Side-chain substitutions in a minibinder against lvsD

The target is the BEACH-type PH domain of lvsD, a BEACH domain-containing protein from Dictyostelium discoideum.

Target sequence: NKNIKLEFSTQGEIIKPMSVIRIKLQIFTDRLILTSNLIQEDDCIPPKYLKDREYEIKKIIGVQCRRYLLSPTALEFFFIDRKSLLVNFPRGSICAQILKLIG

Starting binder sequence: SRNYRKKQRFKRYVKKFLGELSDEVEEAIDNLAEAVAEYVRSLFYPESVKSKEEAEEKYKKVQEASRSLAKILKGNGLSKAEIQEILDYLERIQ

Backbone model:
């Protein structure tokens, strides 16, 4: 708990095969925290949102730059448990900042 | 093909809720599976789309096809929870 502070915060989108989930990504000294808000209502389809998720940075084994909608604004995070997460950001400069903080 | 096999796997899953699939349900599943395949392809192969507008349209088609299937499933008596589970299953097997 000492020396743990918020280093960076940004808006983003988790990209999944059938859904796009708007999130806030916060980078702390030792972890990422992703939070989302309920945004969409539909009579037939329940709204999609992400419960708050916490990822230890030391468990990220790789980060790869990706394009989303032809823009080089996404990062794919790879975790030691073989799972990955594709997140799109508003600008490529945000991707670069995140890579500096994690990498 | 993988897409055909995923579609057939999905149809078998939906049958667990409905028994037999009407032509209307079958068509809605076919449309959704095709839309998802096209959108997922654009995620793995960004160069396969020629413009940002084309890429956005692929996602829009997934949303439209999902809503269409969900509406048809609701008309067949399925609850929101069951519809969510069906759509989540399709997303998981991608």
């Amino acid at each position: 708990n000492k020396n743990i502070k918020l280093e960076f915060s940004t808006q983003g989108e988790i990209i999944k095969p059938m859904s796009v989930i708007r999130i806030k990504l916060q980078i702390f000294t030792d972890r990422l925290i992703l939070t989302s808000n309920l945004i969409q209502e539909d009579d037939c389809i329940p709204p999609k949102y992400l419960k708050d998720r916490e990822y230890e940075i030391k468990k990220i084994i790789g980060v790869q730059c990706r394009r989303y909608l032809l823009s080089p604004t996404a990062l794919e995070f790879f975790f030691i448990d073989r799972k990955s997460l594709l997140v799109n950001f508003p600008r490529g400069s945000i991707c670069a900042q995140i890579l500096k903080l994690i990498g | 093909s993988r897409n055909y096999r995923k579609k057939q796997r999905f149809k078998r899953y939906v049958k667990k809720f409905l028994g037999e699939l009407s032509d209307e349900v079958e068509e809605a599943i076919d449309n959704l599976a095709e839309a998802v395949a096209e959108y997922v392809r654009s995620l793995f192969y960004p160069e396969s789309v020629k413009s940002k507008e084309e890429a956005e349209e692929k996602y829009k088609k997934v949303q439209e096809a999902s809503r269409s299937l969900a509406k048809i499933l609701k008309g067949n008596g399925l609850s929101k929870a069951e519809i969510q589970e069906i759509l989540d299953y399709l997303e998981r097997i991608q």

All structures and binding effects described here are computed predictions, not measurements.

Trial 1. In binder helix 4, Gln84 rests against target Pro46. What does Gln84→Arg do? Result: The predicted effect is positive, and this design becomes the current lead. Arginine keeps that contact, hydrogen bonds to the proline's backbone and reaches target Lys48, while binder Lys80 and Ile83 also meet the proline. These gains probably outweigh repulsion from Lys48.

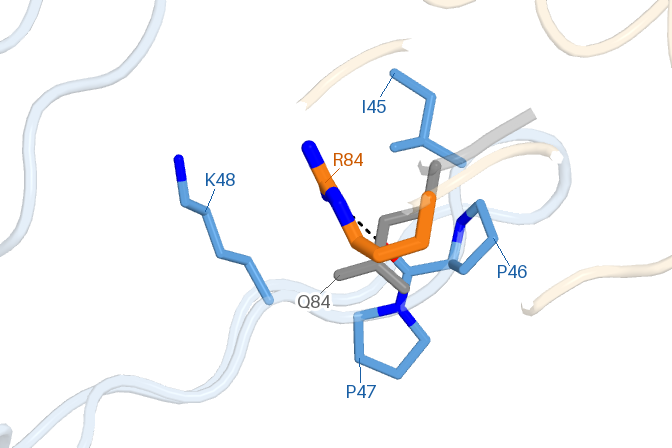
Gln84→Arg, with the old side chain gray, the new one orange and target Ile45, Pro46, Pro47 and Lys48 blue. Only one of the repeated predictions is pictured each time, with dashes for its possible hydrogen bonds; the text follows the consensus of the predictions, so the two can differ.

Trial 2. Leu87, also in binder helix 4, only grazes target Met18 and Ile45. How does Leu87→Val fare? Result: It comes out behind in the prediction, so leucine stays. Valine brushes only Met18, and binder Ile83 loses target Pro46. Even a lightly touching leucine may support the packing around it.

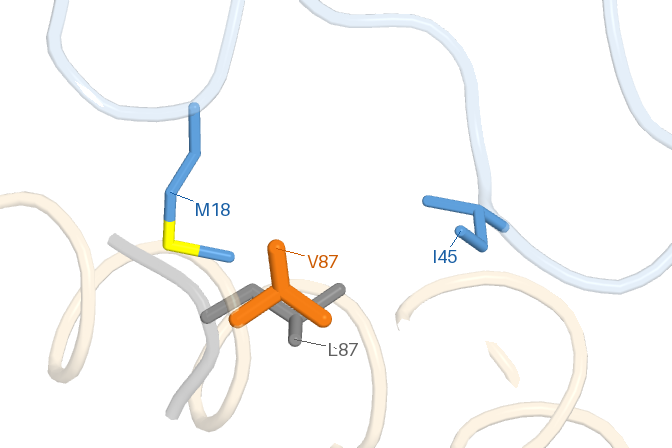
Leu87→Val beside target Met18 and Ile45.

Trial 3. Tyr39 in binder helix 2 lies against target Pro17 and hydrogen bonds to target Tyr68. What follows from Tyr39→Phe? Result: It is predicted to improve binding slightly and is carried forward. Removing the hydroxyl ends the hydrogen bond but preserves the Pro17 contact, suggesting that the ring is what matters here.

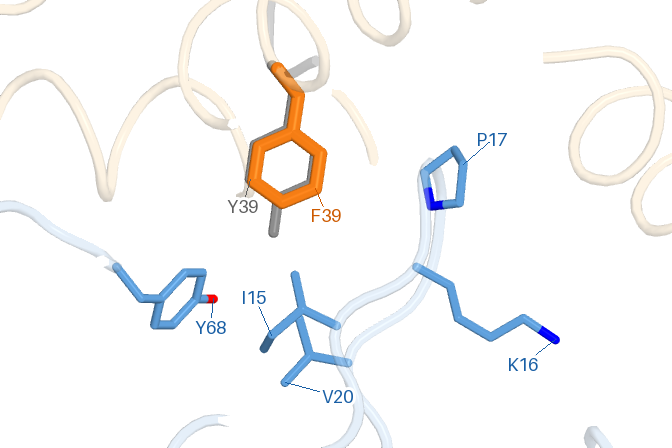
Tyr39→Phe near target Ile15, Pro17 and Tyr68.

Trial 4. Leu43 in binder helix 2 touches target Ile15 and Tyr68 and makes a backbone hydrogen bond with target Arg66. What is the effect of Leu43→Tyr? Result: It is expected to reduce affinity greatly and is dropped. Tyrosine retains both packing partners and adds target Leu86, but contacts with target Ile45, Pro46 and Lys48 are lost elsewhere. The larger ring may shift how the binder sits.

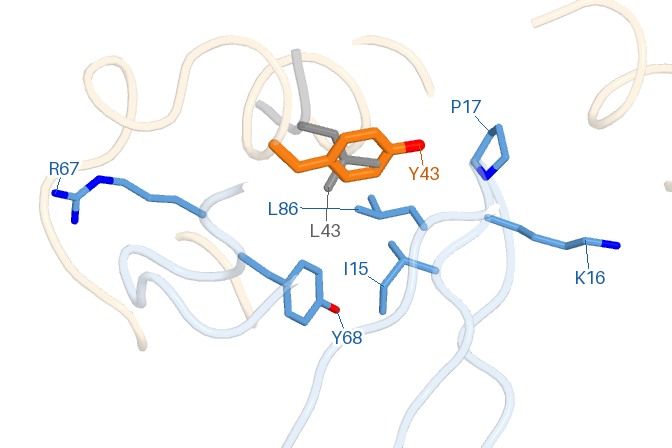
Leu43→Tyr among target Ile15, Tyr68 and Leu86.

Trial 5. Binder Ser66 in helix 3 skims target Met18 and Ile45, while Lys80 and Leu90 in helix 4 contact target Pro46 and Met18, respectively. How does Ser66→Thr/Lys80→Ser/Leu90→Asn compare with the current lead? Result: It comes out ahead in the prediction, and all three substitutions are kept. Thr66 settles against target Ile45, while Ser80 and Asn90 retain their predecessors' partners. Threonine's extra methyl group may improve the fit, but this trial cannot apportion the credit.

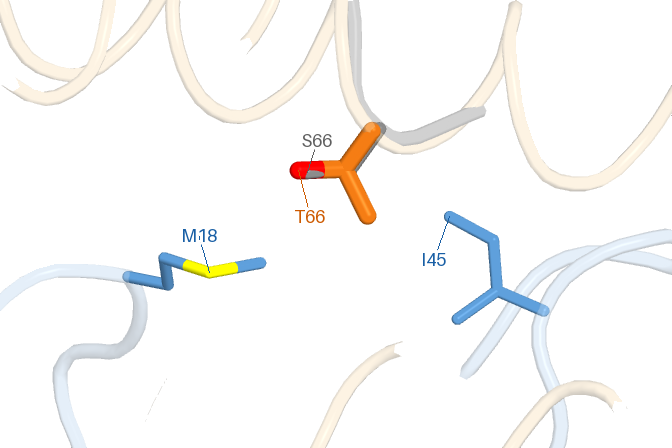
Ser66→Thr with target Met18 and Ile45.

Trial 6. Glu91 in binder helix 4 lies along target Lys16, Pro17 and Met18. It forms salt bridges with target Lys16 and Lys48, and hydrogen bonds to the target's Met18 and Ser19 backbone and Ser19 side chain. What happens with Glu91→Lys? Result: The predicted effect is strongly negative, and glutamate stays. No reliable bound arrangement emerges, plausibly because a positive charge now faces two lysines and cannot accept those hydrogen bonds.

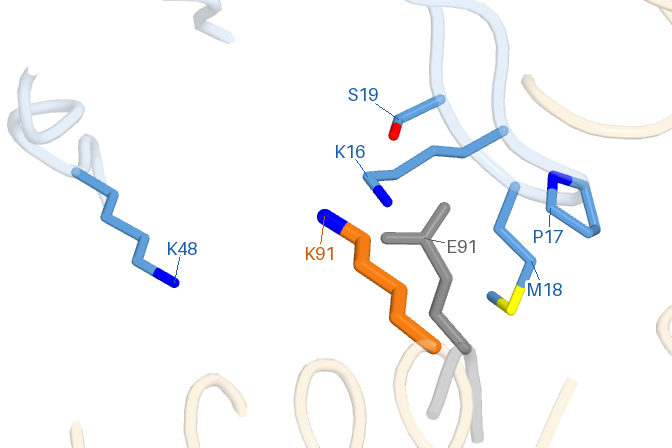
Glu91→Lys with target Lys16, Met18, Ser19 and Lys48.

Trial 7. The binder's loop residue Pro46 touches target Arg67, its helix 3 residue Glu56 touches target Leu69, and its Leu87 grazes target Met18 and Ile45. What does Pro46→Ile/Glu56→Met/Leu87→Thr do? Result: It is predicted to impair binding severely and is discarded. The binder's placement is too uncertain to assign new contacts. A loosened loop or a shorter residue 87 could contribute, but no single substitution can be blamed.

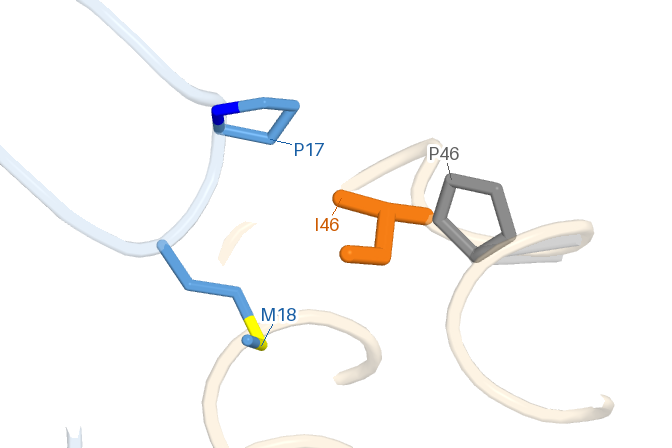
Pro46→Ile, with the old binder overlaid on the new pose and target Pro17 and Met18 drawn.

Trial 8. Arg67 in binder helix 3 forms a salt bridge with target Asp42 and leans on target Ile45. How does Arg67→Val fare? Result: It is expected to reduce affinity, so arginine remains. Valine keeps only the Ile45 contact. Losing the charge pair probably costs more than is gained elsewhere, including a salt bridge from binder Glu47 to target Arg67.

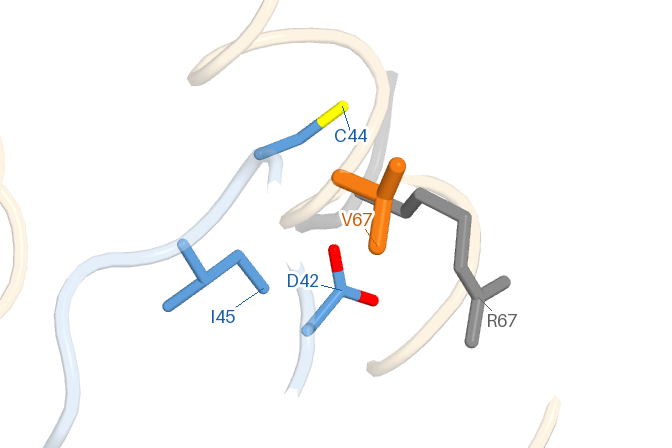
Arg67→Val facing target Asp42, Cys44 and Ile45.

Trial 9. Lys71 in binder helix 3 sits against target Cys44. What comes of Lys71→Val? Result: The predicted effect is slightly positive, and valine joins the current lead. The partner is unchanged, so the contacts offer no clear explanation, though a compact nonpolar side chain may suit cysteine better than a flexible charged one.

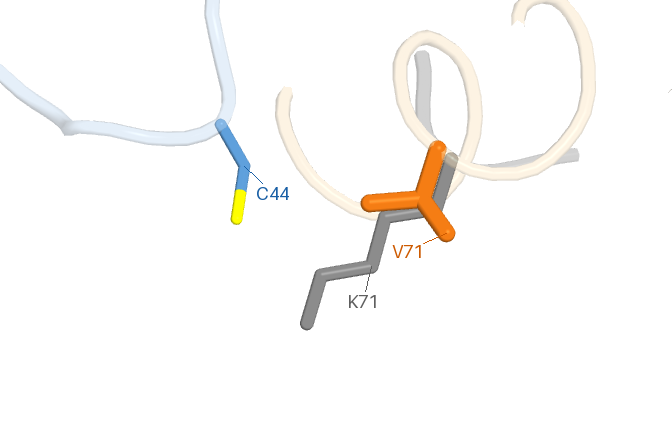
Lys71→Val next to target Cys44.

Trial 10. Ala55 in binder helix 3 meets target Leu69. What does Ala55→Ile change? Result: It is predicted to impair binding and is not kept. Isoleucine reaches both target Leu69 and Leu70, but binder Phe39, Glu56 and Gln63 lose their respective contacts with target Tyr68, Leu69 and Glu41. The added bulk seems to displace other parts of the interface.

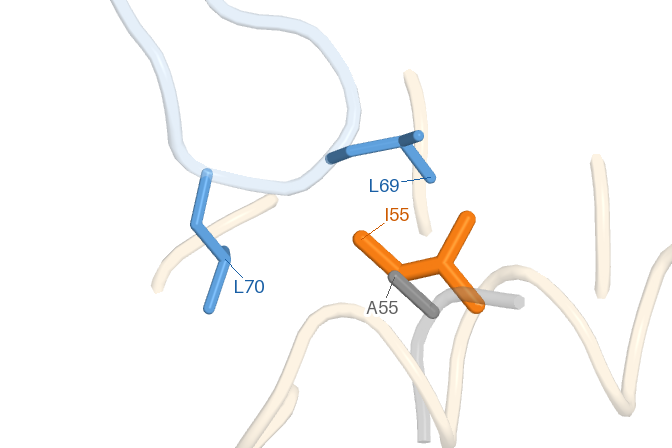
Ala55→Ile beside target Leu69 and Leu70.

Trial 11. Binder Pro46, Ala55 and Val71 touch target Arg67, Leu69 and Cys44, respectively. How does Pro46→Trp/Ala55→Met/Val71→Gln compare? Result: It comes out behind in the prediction, and the current lead stands. Each position keeps its partner and Met55 adds target Tyr68, but binder Phe39 and Gln63 again lose target Tyr68 and Glu41. Crowding at position 55 is plausible, although the other substitutions may share the blame.

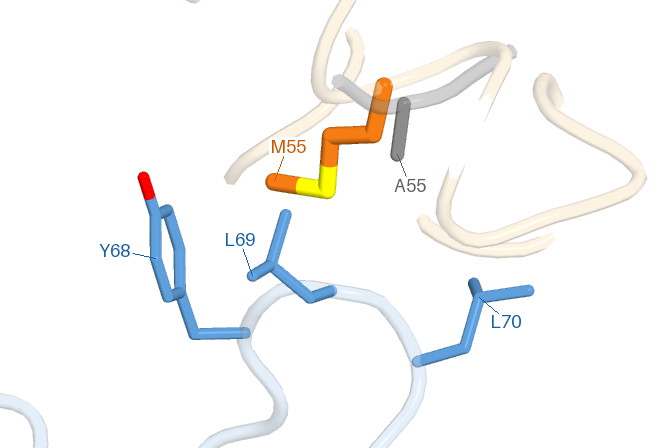
Ala55→Met near target Tyr68, Leu69 and Leu70.

Trial 12. Binder Leu87 still makes only glancing contact with target Met18 and Ile45. What follows from Leu87→Arg? Result: It is expected to reduce affinity sharply and is rejected. Arginine presses on Ile45 and hydrogen bonds to the target Pro46 backbone, while binder Thr66 and Arg67 lose target Ile45 and Cys44, respectively. Together with the valine result, this suggests a site suited to leucine's size and nonpolar character.

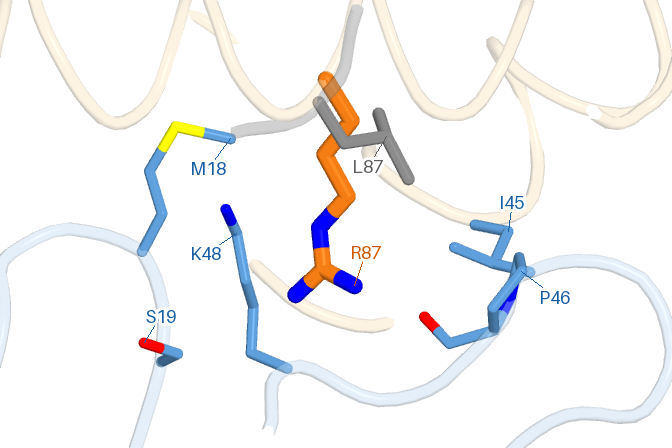
Leu87→Arg among target Met18, Ile45, Pro46 and Lys48.

Trial 13. Val49, in a binder loop, just reaches target Leu70. What is the effect of Val49→Ile? Result: The predicted effect is negative, so valine stays. Isoleucine makes fuller contact with Leu70, while binder Gln63 loses its hydrogen bond to target Glu41. That loss may matter, but the local contacts do not explain the outcome.

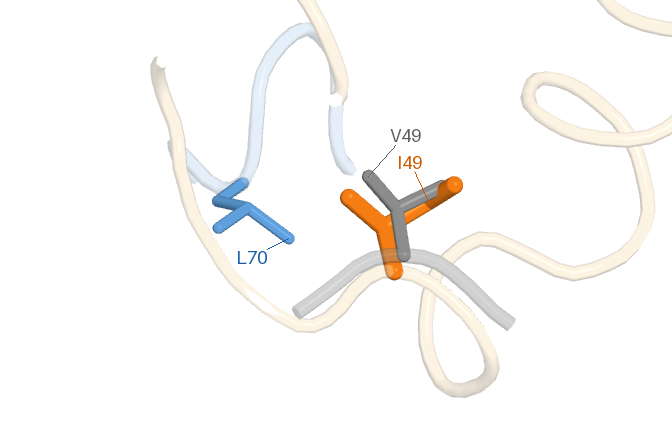
Val49→Ile with target Leu70.

Trial 14. Binder Ser80 rests on target Pro46. What happens when Ser80→Lys restores the starting residue? Result: It is predicted to impair binding, and serine is retained. Lysine hydrogen bonds to the backbone of target Asp42 and Asp43, yet binder Thr66 and Arg67 lose packing against target Ile45 and Asp42, respectively. The long side chain may disturb the fit along this target loop, which suggests that serine contributes to the gain in trial 5.

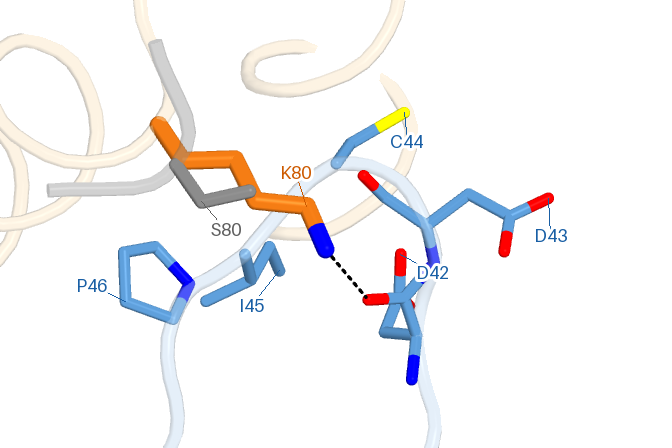
Ser80→Lys along target Asp42, Asp43, Cys44, Ile45 and Pro46.

Trial 15. Binder Glu56 lies against target Leu69. What does the charge reversal Glu56→Lys do? Result: It comes out about level in the prediction, and the current lead is unchanged. Lysine also touches Leu69, so this contact probably depends on the side chain's carbon atoms more than its charge.

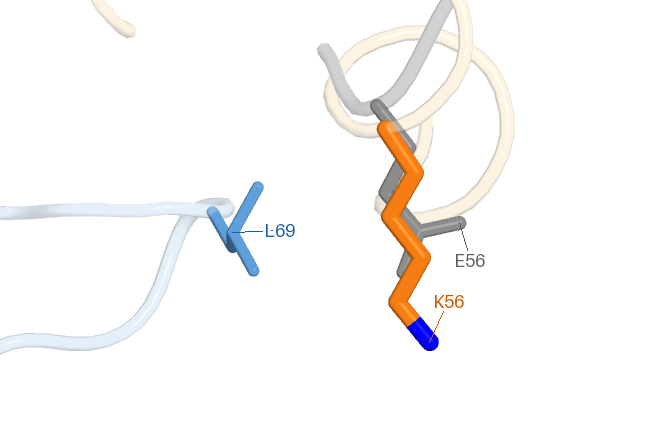
Glu56→Lys beside target Leu69.

Trial 16. Binder Glu91 pairs with target Lys16 and Lys48 and hydrogen bonds to target Met18 and Ser19. How does Glu91→Tyr fare? Result: It comes out far behind in the prediction and is dropped. Tyrosine contacts target Met18, Ser19, Pro46 and Tyr49 and keeps a hydrogen bond to Ser19, but the salt bridges and backbone hydrogen bonds vanish. As with lysine, the missing carboxylate is the likely cause.

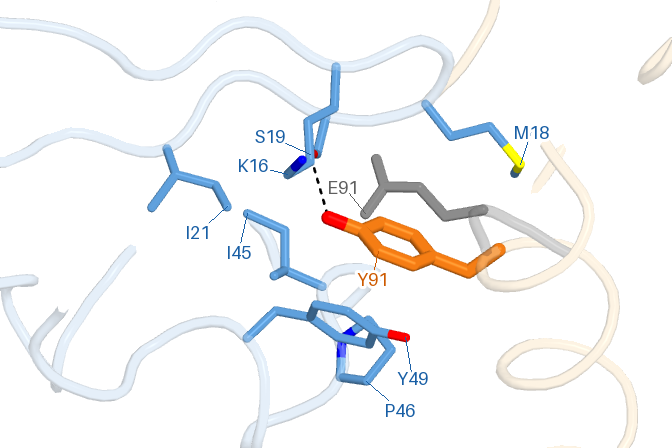
Glu91→Tyr among target Lys16, Met18, Ser19, Pro46 and Tyr49.

The best design overall is the lead from trial 9, which carries Tyr39→Phe/Ser66→Thr/Lys71→Val/Lys80→Ser/Gln84→Arg/Leu90→Asn. It comes out far ahead of the start in the prediction, with a confidently modelled interface.

Final binder sequence: SRNYRKKQRFKRYVKKFLGELSDEVEEAIDNLAEAVAEFVRSLFYPESVKSKEEAEEKYKKVQEATRSLAVILKGNGLSSAEIREILDYNERIQ

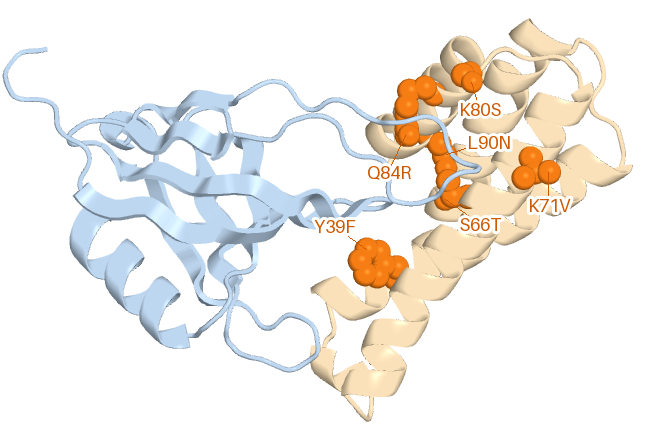
The final complex, with the target pale blue, the binder pale orange and side chains that differ from the start as orange spheres.

Above all, the predictions favor glutamate at binder position 91, where it pairs with target Lys16 and Lys48 and hydrogen bonds to target Met18 and Ser19. Against the target's nonpolar Ile15, Pro17 and Tyr68, they favor leucine at binder position 43 and, narrowly, phenylalanine over tyrosine at 39.

Along the target loop from Asp42 to Lys48, the preferred binder has arginine at 67 for a salt bridge, arginine at 84 for a backbone hydrogen bond, a small serine at 80, leucine at 87 and, by a slight margin, valine at 71. Binder Thr66 and Asn90 are supported only as part of a combination, while position 56 tolerates either charge.

The predictions disfavor removing the charges at binder positions 67 and 91, adding bulk at 43, 49 or 55, and shortening or charging residue 87. They repeatedly penalize larger side chains that gain local contacts while others are lost, so each substitution is best judged across the whole interface.